The surface covered by the binder consisted of a valine-rich β-strand and the helices and loops beside it, on a resolvase/invertase-type recombinase catalytic domain-containing protein from Nocardia. The binder was a nanobody (VHH) of 124 residues.

Target sequence, possibly a single domain of the protein: MKFRPTAVGYLRCDVSGAQQQWDEDQIRSVAKRMGYDLAKIVVVDGRGNERPLVGLKTTVTRLGAEAVFTASLAHFPGEDVPADLVRSVDVVTVSPENTYARAGASS

Starting nanobody sequence: EVQLLESGGGEVQPGGSLRLSCAASGFTLSHRIMSWYRQAPGKQREWVSIIFSSGNTLYAESVKGRFTISRDNAKNTLYLQMSSLRAEDTAVYYCARLKPYIELDDLDGGVDYWGQGTLVTVKP

The two are predicted to dock like this:
Amino acid sequence: MKFRPTAVGYLRCDVSGAQQQWDEDQIRSVAKRMGYDLAKIVVVDGRGNERPLVGLKTTVTRLGAEAVFTASLAHFPGEDVPADLVRSVDVVTVSPENTYARAGASS
Amino acid sequence: EVQLLESGGGEVQPGGSLRLSCAASGFTLSHRIMSWYRQAPGKQREWVSIIFSSGNTLYAESVKGRFTISRDNAKNTLYLQMSSLRAEDTAVYYCARLKPYIELDDLDGGVDYWGQGTLVTVKP
């Protein structure tokens, strides 16, 4: 039996704009290539949302996800990898493609 | 207080058109993910269309090319333009506000406010 780690996709609809379907497709494609089971894609409405990562963190916890895939860091507040998120999961961007390993695991 | 008030339902012949309206109050409609759902007699309620705050839209496969979701931000109103109507489109149509986040594979779980519904009947 093959085991594949669970991943969750994450996008802000206001960052993707007209490219949202393309960003979704890229996330699915890269996650599959990297051997993840991409269980859900969470789309957040960033306008007027003071806590854009709450839904993502809830879904990550519920599914036991080991990685979060997003189009780019622009989807995160401050356009940087959220420290509290990367404490518990790896973060993968697809455009450009980078992996940000969870804190303390990579050094 | 959040309210969603649908109107524009009625009887129409096959191939006809209707425009549904949903007047929103208590929040800024263009800052939220908004949707139309419908429930046909004896069926479970199903999503029809979604408009994100960005203006991006999604449609159920059964209505693509026939229905258009839109909004008028000055009137705080959501619309569903229905054309080429068929008997299977007969249903109560509901305006819905979604949570600030949704899971793309589970759109039904994302509703936080429902409208009262407006009946659309497509005559045989």
């Amino acid at each position: 039996m093959k085991f594949r780690p669970t991943a969750v996709g994450y996008l802000r609809c206001d960052v993707s704009g007209a490219q949202q379907q393309w960003d979704e497709d890229q996330i699915r494609s890269v996650a599959k290539r990297m051997g993840y089971d991409l269980a859900k894609i969470v789309v957040v409405d960033g306008r007027g949302n003071e806590r854009p990562l709450v839904g993502l963190k809830t879904t990550v916890t519920r599914l036991g996800a080991e990685a979060v895939f997003t189009a780019s860091l622009a989807h995160f507040p401050g356009e940087d990898v959220p420290a509290d998120l990367v404490r518990s999961v790896d973060v993968v961007t697809v455009s450009p493609e980078n992996t940000y390993a969870r804190a303390g695991a990579s050094s | 207080e959040v309210q969603l008030l649908e109107s524009g339902g009625g009887e129409v012949q096959p191939g006809g058109s209707l425009r549904l309206s949903c007047a929103a109050s208590g929040f800024t409609l263009s800052h939220r993910i908004m949707s139309w759902y419908r429930q046909a007699p004896g069926k479970q309620r199903e999503w029809v269309s979604i408009i994100f705050s960005s203006g991006n839209t999604l449609y159920a496969e059964s209505v693509k090319g026939r229905f258009t979701i839109s909004r008028d931000n000055a009137k705080n109103t959501l619309y569903l333009q229905m054309s080429s109507l068929r008997a299977e489109d007969t249903a109560v149509y509901y305006c819905a506000r979604l949570k600030p986040y949704i899971e793309l594979d589970d759109l039904d779980g994302g509703v936080d406010y429902w409208g009262q519904g407006t009946l659309v009947t497509v005559k045989p």

Residues were numbered sequentially along each chain, not by an antibody scheme. All structures and binding outcomes described here were computed, and none was measured. Each mutant carried one edit to the nanobody and was compared with the working design, meaning the best design obtained up to that point.

The p.Glu103Asp mutant was predicted to be a worse binder than the working design, which was initially the starting sequence. In the third complementarity-determining region (CDR3), Glu103 had rested against target Lys40, hydrogen-bonded to target Thr59 and formed a salt bridge with target Arg62. The mutant could not be placed reliably on the target. Aspartate keeps the charge but is one methylene shorter, so it may have lacked the reach for these partners. Glu103 was retained.

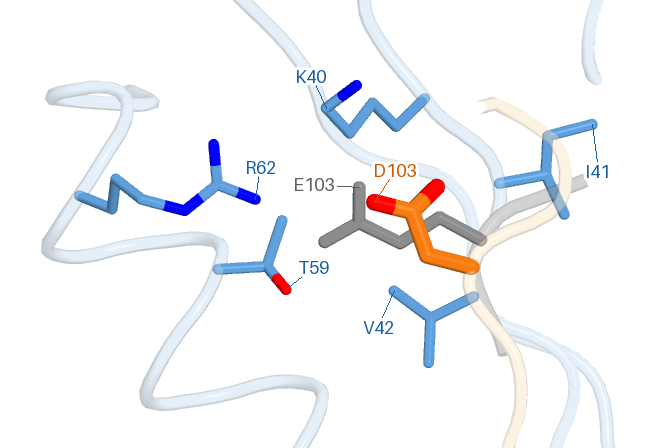
The p.Glu103Asp edit, with the old side chain in gray, the new one in orange, and target Lys40, Ile41, Val42, Thr59 and Arg62 in blue. In every panel, a dashed line is a polar contact in that particular model; some don't hold up in repeat predictions, and the text doesn't count them.

With p.Leu104Tyr applied, predicted binding to the target was reduced. Leu104 of CDR3 had lain against target Glu24, Ile41 and Val43, its backbone hydrogen-bonded to that of Ile41. No dependable binding geometry emerged for the tyrosine mutant, whose larger, flat ring possibly fitted this site less well than a branched aliphatic chain. The edit was discarded.

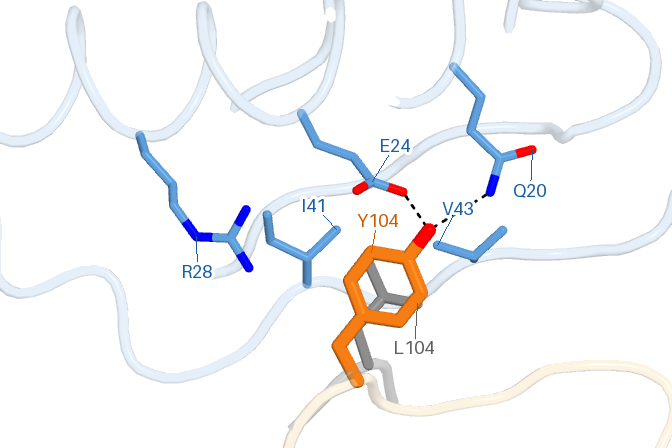
The p.Leu104Tyr edit beside target Gln20, Glu24, Arg28, Ile41 and Val43.

Introducing p.Ile33Asn into CDR1 lowered the computed affinity, and isoleucine was kept. Ile33 had contacted target Asp45 and hydrogen-bonded to it through the binder's main chain. Asparagine could in principle make the same bond, which pointed to the loss of nonpolar side-chain packing as the cause, although the mutant complex was too uncertain to confirm this.

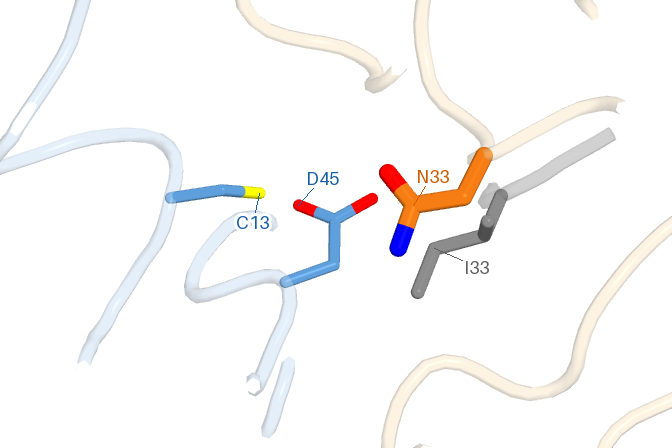
The p.Ile33Asn edit with target Cys13 and Asp45.

The p.Phe52Gln mutant was modelled as a far worse binder than the working design and was dropped. The ring of Phe52, in CDR2, had covered target Cys13 and Val43, whereas the mutant had no well-defined position on the target. A flexible, polar amide was probably a poor partner for these nonpolar side chains.

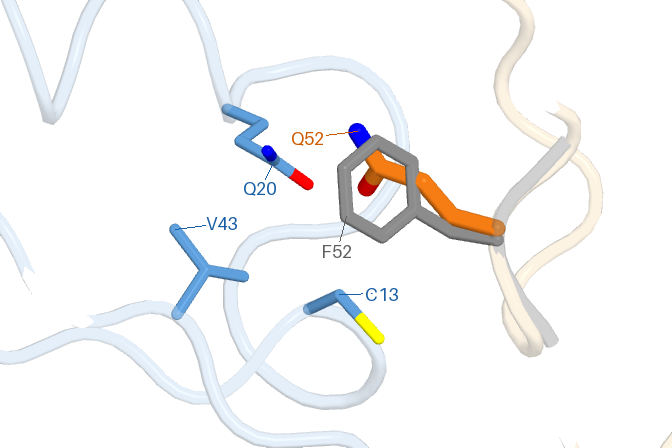
The p.Phe52Gln mutant overlaid on the earlier design's pose, with target Cys13, Gln20 and Val43.

With p.Phe52Leu in place, binding was expected to be weaker, and Phe52 again stayed. Whether leucine took over the ring's contacts with target Cys13 and Val43 could not be established. The penalty was smaller than for glutamine, suggesting that hydrophobicity supplied part of what this site needed and that the size or flatness of the ring supplied the rest.

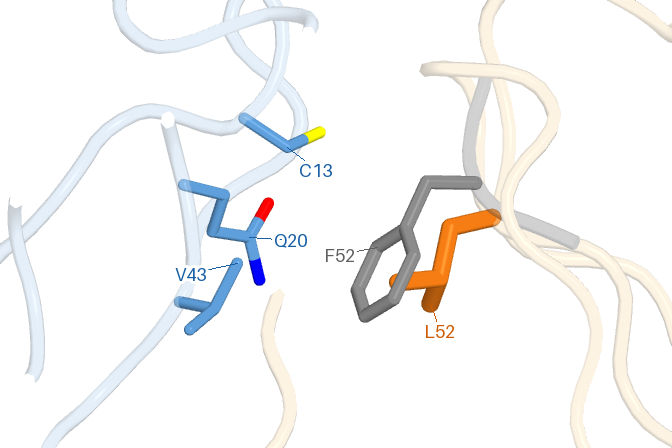
The p.Phe52Leu edit near target Cys13, Gln20 and Val43.

Introducing p.Tyr101Lys into CDR3 sharply lowered the predicted affinity. Tyr101 had lain across target Val42 and Val44 on the strand and Gly55 on a helix, but no trustworthy complex was obtained with lysine. Valines and a glycine offer a nonpolar surface suited to a broad ring, where a slender, charged chain would probably cover less and be costly to bury. The edit was not kept.

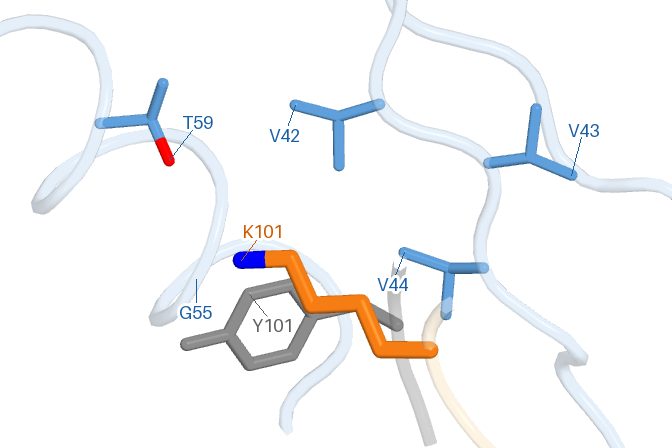
The p.Tyr101Lys edit with target Val42, Val43, Val44, Gly55 and Thr59.

Against this target, the p.Phe52Ser mutant was computed to be a much poorer binder than the working design and was rejected. Its placement was unresolved, but a small hydroxyl side chain could hardly have replaced the phenyl ring over target Cys13 and Val43. The loss of both bulk and hydrophobicity was the likely cause.

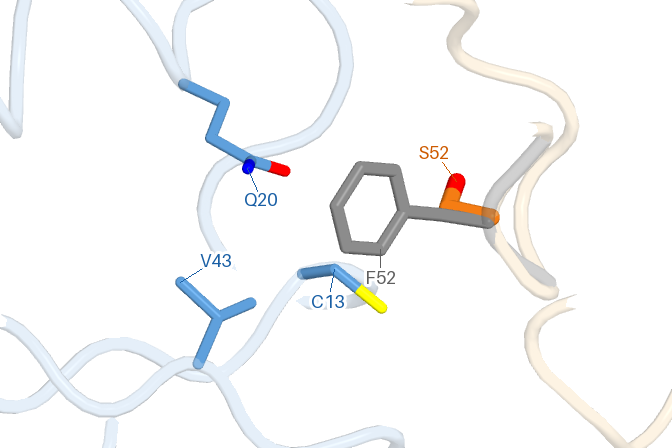
The p.Phe52Ser mutant superposed on the earlier design's pose, with target Cys13, Gln20 and Val43.

With p.Asn56Ser applied to CDR2, predicted binding was roughly maintained. Asn56 had hydrogen-bonded to the backbone of target Gly17 and to target Gln20. Serine preserved only the Gly17 bond, while binder Phe52 gained contact with Gln20. Either the lost bond contributed little or the new packing offset it. In the absence of a gain, the working design was left unchanged.

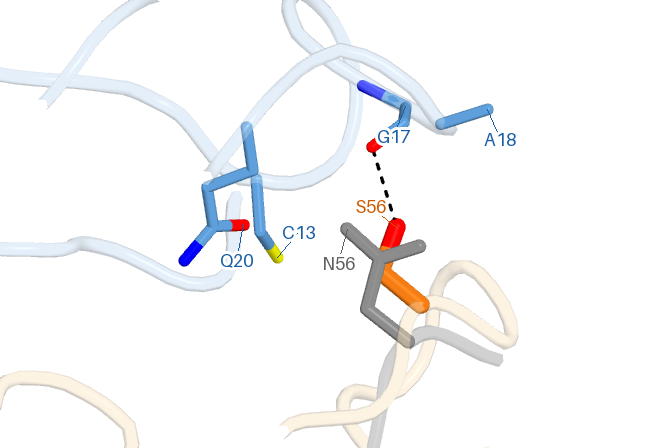
The p.Asn56Ser edit beside target Cys13, Gly17, Ala18 and Gln20.

Introducing p.Asp105Glu into CDR3 raised the modelled affinity. Asp105 had simply leaned on target Lys40. Glu105 kept that contact and added a salt bridge with target Arg28 and a hydrogen bond to the backbone of target Ile41. The extra methylene apparently brought the carboxylate within range of partners that aspartate could not reach. This mutant became the working design.

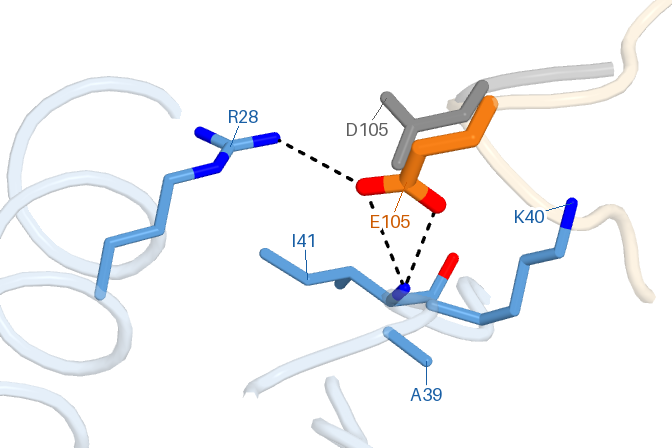
The p.Asp105Glu edit with target Arg28, Ala39, Lys40 and Ile41.

The p.Phe52His mutant was predicted to bind far less well than the new working design, in which Phe52 contacted target Cys13, Gln20 and Val43. The histidine mutant settled into no reliable arrangement. Because imidazole is aromatic but smaller and more polar than a phenyl ring, the result implied that aromaticity alone was insufficient here. Phenylalanine was retained.

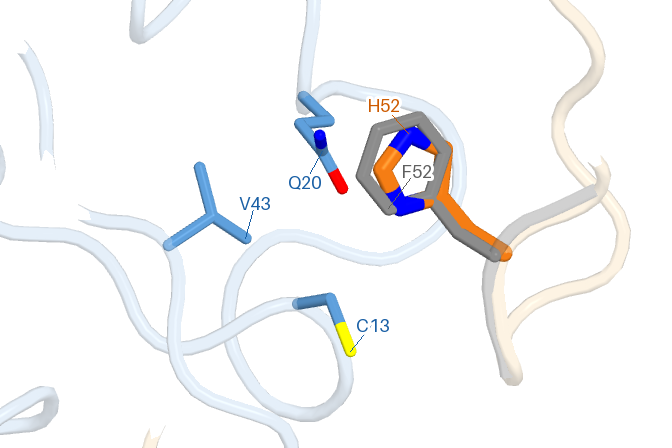
The p.Phe52His mutant laid onto the earlier design's pose, with target Cys13, Gln20 and Val43.

With p.Ser54Tyr applied to CDR2, computed binding stayed about the same. Ser54 had only grazed target Cys13, Gly17 and Gln20, whereas tyrosine settled against target Cys13, Asp14 and Arg47. The position evidently had room for a large side chain, but the contacts did not explain why the added packing brought no benefit. The edit was not carried forward.

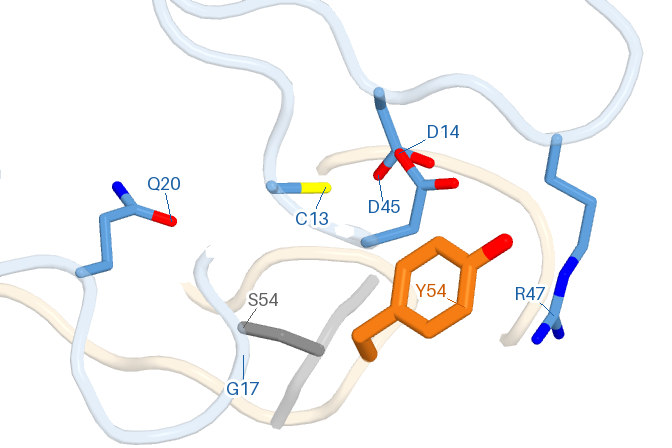
The p.Ser54Tyr edit among target Cys13, Asp14, Gly17, Gln20, Asp45 and Arg47.

Introducing p.Leu58Arg into CDR2 greatly raised the predicted affinity. Leu58 had made only marginal contact with target Gln21. Arg58 hydrogen-bonded to that residue and formed a salt bridge with target Glu24, and elsewhere binder Arg32 gained a salt bridge with target Asp45. A long, positively charged side chain probably complemented this polar, acidic stretch of helix in a way that leucine could not. The edit joined p.Asp105Glu in the working design.

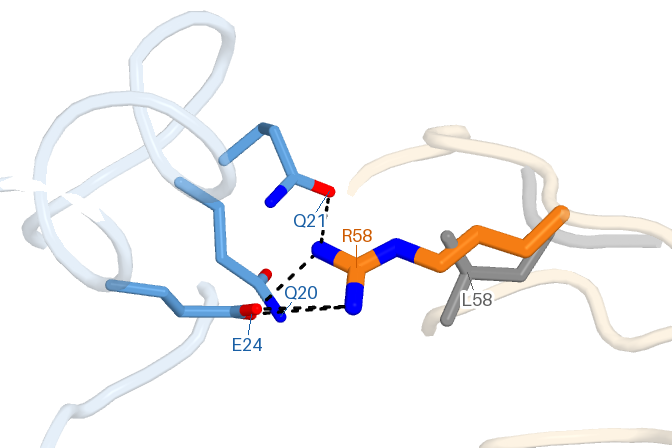
The p.Leu58Arg edit beside target Gln20, Gln21 and Glu24.

The p.Leu104His mutant was modelled as a much worse binder than this working design and was discarded. Histidine kept the main-chain bond to target Ile41 and the contacts with target Glu24 and Val43, and even added a hydrogen bond to Glu24. However, it no longer packed against Ile41, and binder Glu105 lost its packing against target Lys40. The new polar bond seemingly could not compensate for a poorer nonpolar fit.

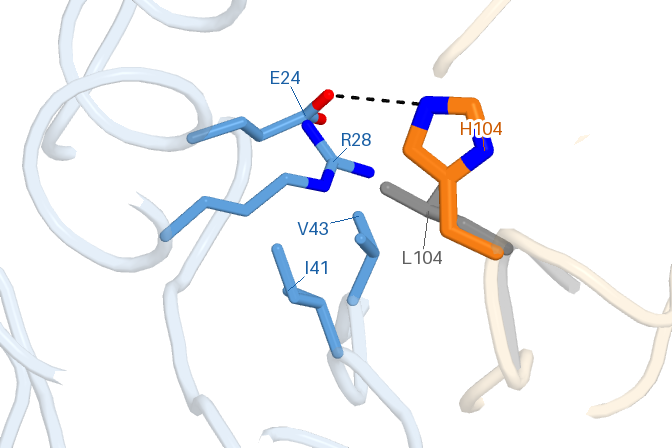
The p.Leu104His edit with target Glu24, Arg28, Ile41 and Val43.

With p.Glu105Val applied, binding was expected to fall steeply. Valine still touched target Lys40 but could form neither the salt bridge with target Arg28 nor the side-chain bond to the target backbone at Ile41. Binder Ser53 also lost its hydrogen bond to target Asp45. Together with the aspartate comparison, this suggested that the position needed both charge and length, and Glu105 was kept.

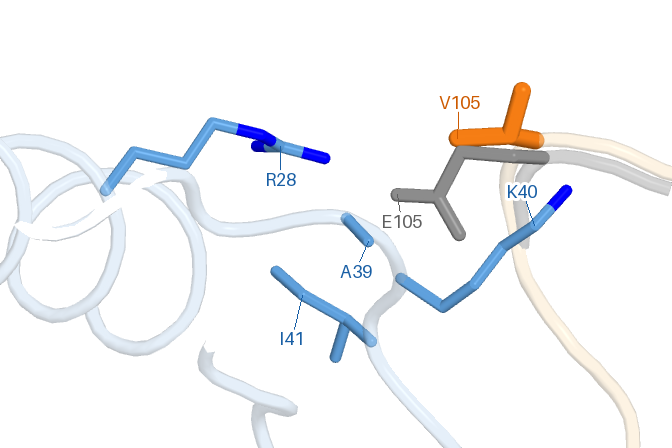
The p.Glu105Val edit near target Arg28, Ala39, Lys40 and Ile41.

Introducing p.Ile102Ala into CDR3 strongly lowered the computed affinity, and the edit was rejected. Isoleucine and alanine made the same backbone-to-backbone hydrogen bond with target Val43, although the bond between binder Ser53 and target Asp45 disappeared in the mutant. The local contacts did not account for so large an effect. The isoleucine side chain may instead have supported the conformation of CDR3.

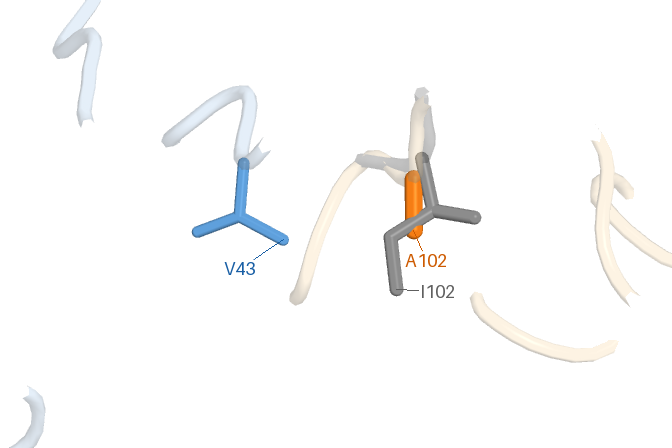
The p.Ile102Ala edit next to target Val43.

The p.Leu104Tyr mutant, now made in the presence of binder Arg58 and Glu105, was predicted to be a far worse binder than the working design. Tyrosine preserved the backbone bond to target Ile41 and the packing against target Ile41 and Val43, but lost leucine's contact with target Glu24. Binder Arg58 gained packing against target Gln21. As with histidine, a ring appeared to suit this site poorly, and Leu104 remained.

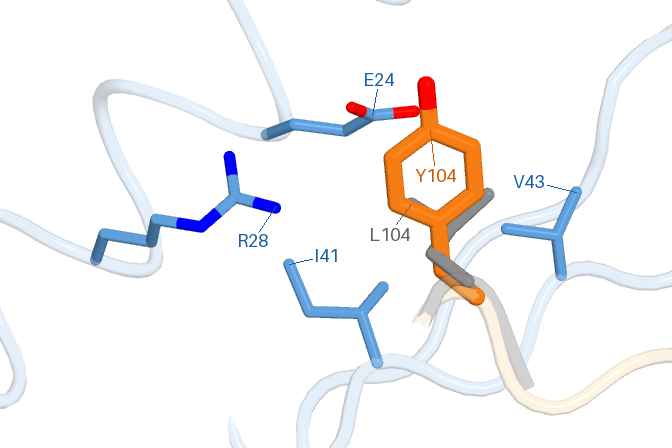
The p.Leu104Tyr edit with target Glu24, Arg28, Ile41 and Val43.

With p.Ile102Leu in place, modelled binding was reduced. The main-chain bond to target Val43 persisted, so the contacts offered no explanation. Leucine matches isoleucine in size but branches farther from the backbone. Its penalty, milder than that of alanine, was consistent with both bulk and β-branching helping to hold this segment in an extended form. Isoleucine was retained.

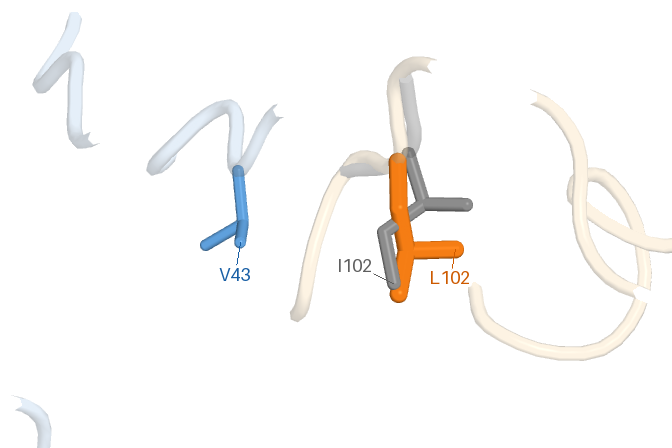
The p.Ile102Leu edit beside target Val43.

Introducing p.Pro100Gln into CDR3 left the predicted affinity about level. Glutamine maintained proline's backbone hydrogen bond with target Asp45 and added contact with target Asn49, while binder Glu103 gained a salt bridge with target Lys40. These additions may have been balanced by the loss of proline's rigidity. The working design kept Pro100.

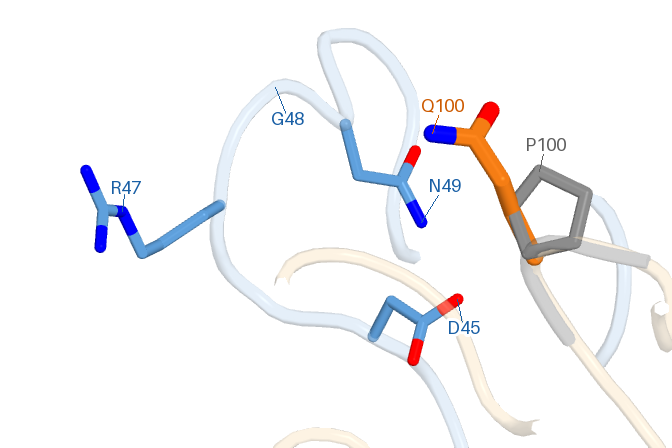
The p.Pro100Gln edit with target Asp45, Arg47, Gly48 and Asn49.

The p.Arg58Ser mutant was computed to be a weaker binder than the working design and was set aside. Arginine's bonds to target Gln21 and Glu24 were lost, and serine made no lasting contact in their place. The salt bridge from binder Arg32 to target Asp45 also vanished, as did the packing of binder Tyr101 against target Val42. Polarity without reach or charge was apparently not enough.

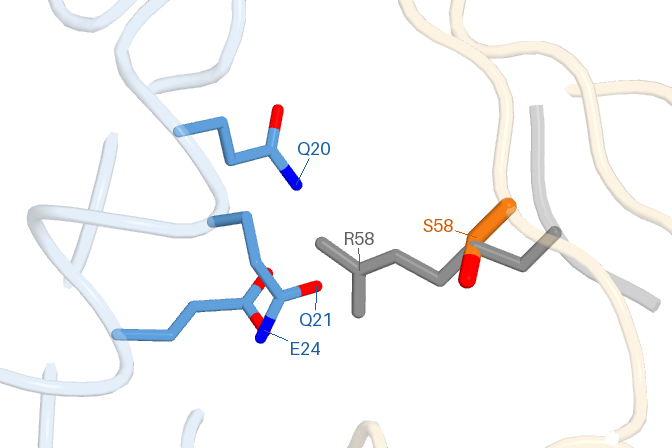
The p.Arg58Ser edit near target Gln20, Gln21 and Glu24.

The best design overall therefore carried p.Leu58Arg and p.Asp105Glu. It was predicted to bind far better than the starting nanobody, and its interface was modelled with confidence.

Final nanobody sequence: EVQLLESGGGEVQPGGSLRLSCAASGFTLSHRIMSWYRQAPGKQREWVSIIFSSGNTRYAESVKGRFTISRDNAKNTLYLQMSSLRAEDTAVYYCARLKPYIELEDLDGGVDYWGQGTLVTVKP

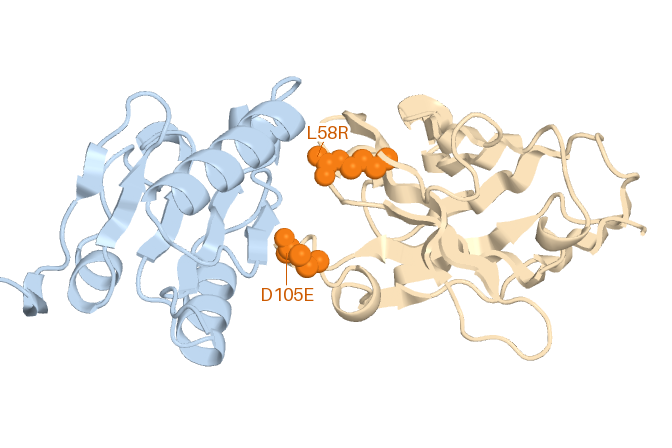
The whole final complex, with the target in pale blue, the binder in pale orange, and the side chains from p.Leu58Arg and p.Asp105Glu as orange spheres.

Taken together, the predictions favored a binder whose CDR3 backbone, at positions 100, 102 and 104, paired with target Asp45, Val43 and Ile41, with largely nonpolar side chains around that pairing. These were a phenyl ring at binder position 52 over target Cys13 and Val43, tyrosine at 101 over target Val42, Val44 and Gly55, leucine at 104, and isoleucine at 33 and 102. Around this core, the predictions favored long, charged side chains that reached opposite charges on the target's helices: binder Arg58 for target Glu24, binder Glu103 for target Arg62, and binder Glu105 for target Arg28.

The changes to avoid, by the same predictions, were shorter acids at binder positions 103 and 105, the uncharged residues tried at 58 and 105, polar replacements at 33, 52 and 101, and rings at 104. Even leucine fell short at 52 and 102, and alanine at 102 was costlier still. Binder positions 54, 56 and 100 each tolerated the one substitution tried, without gain. Predicted binding improved where a longer side chain completed a charge pair while the nonpolar core was left intact.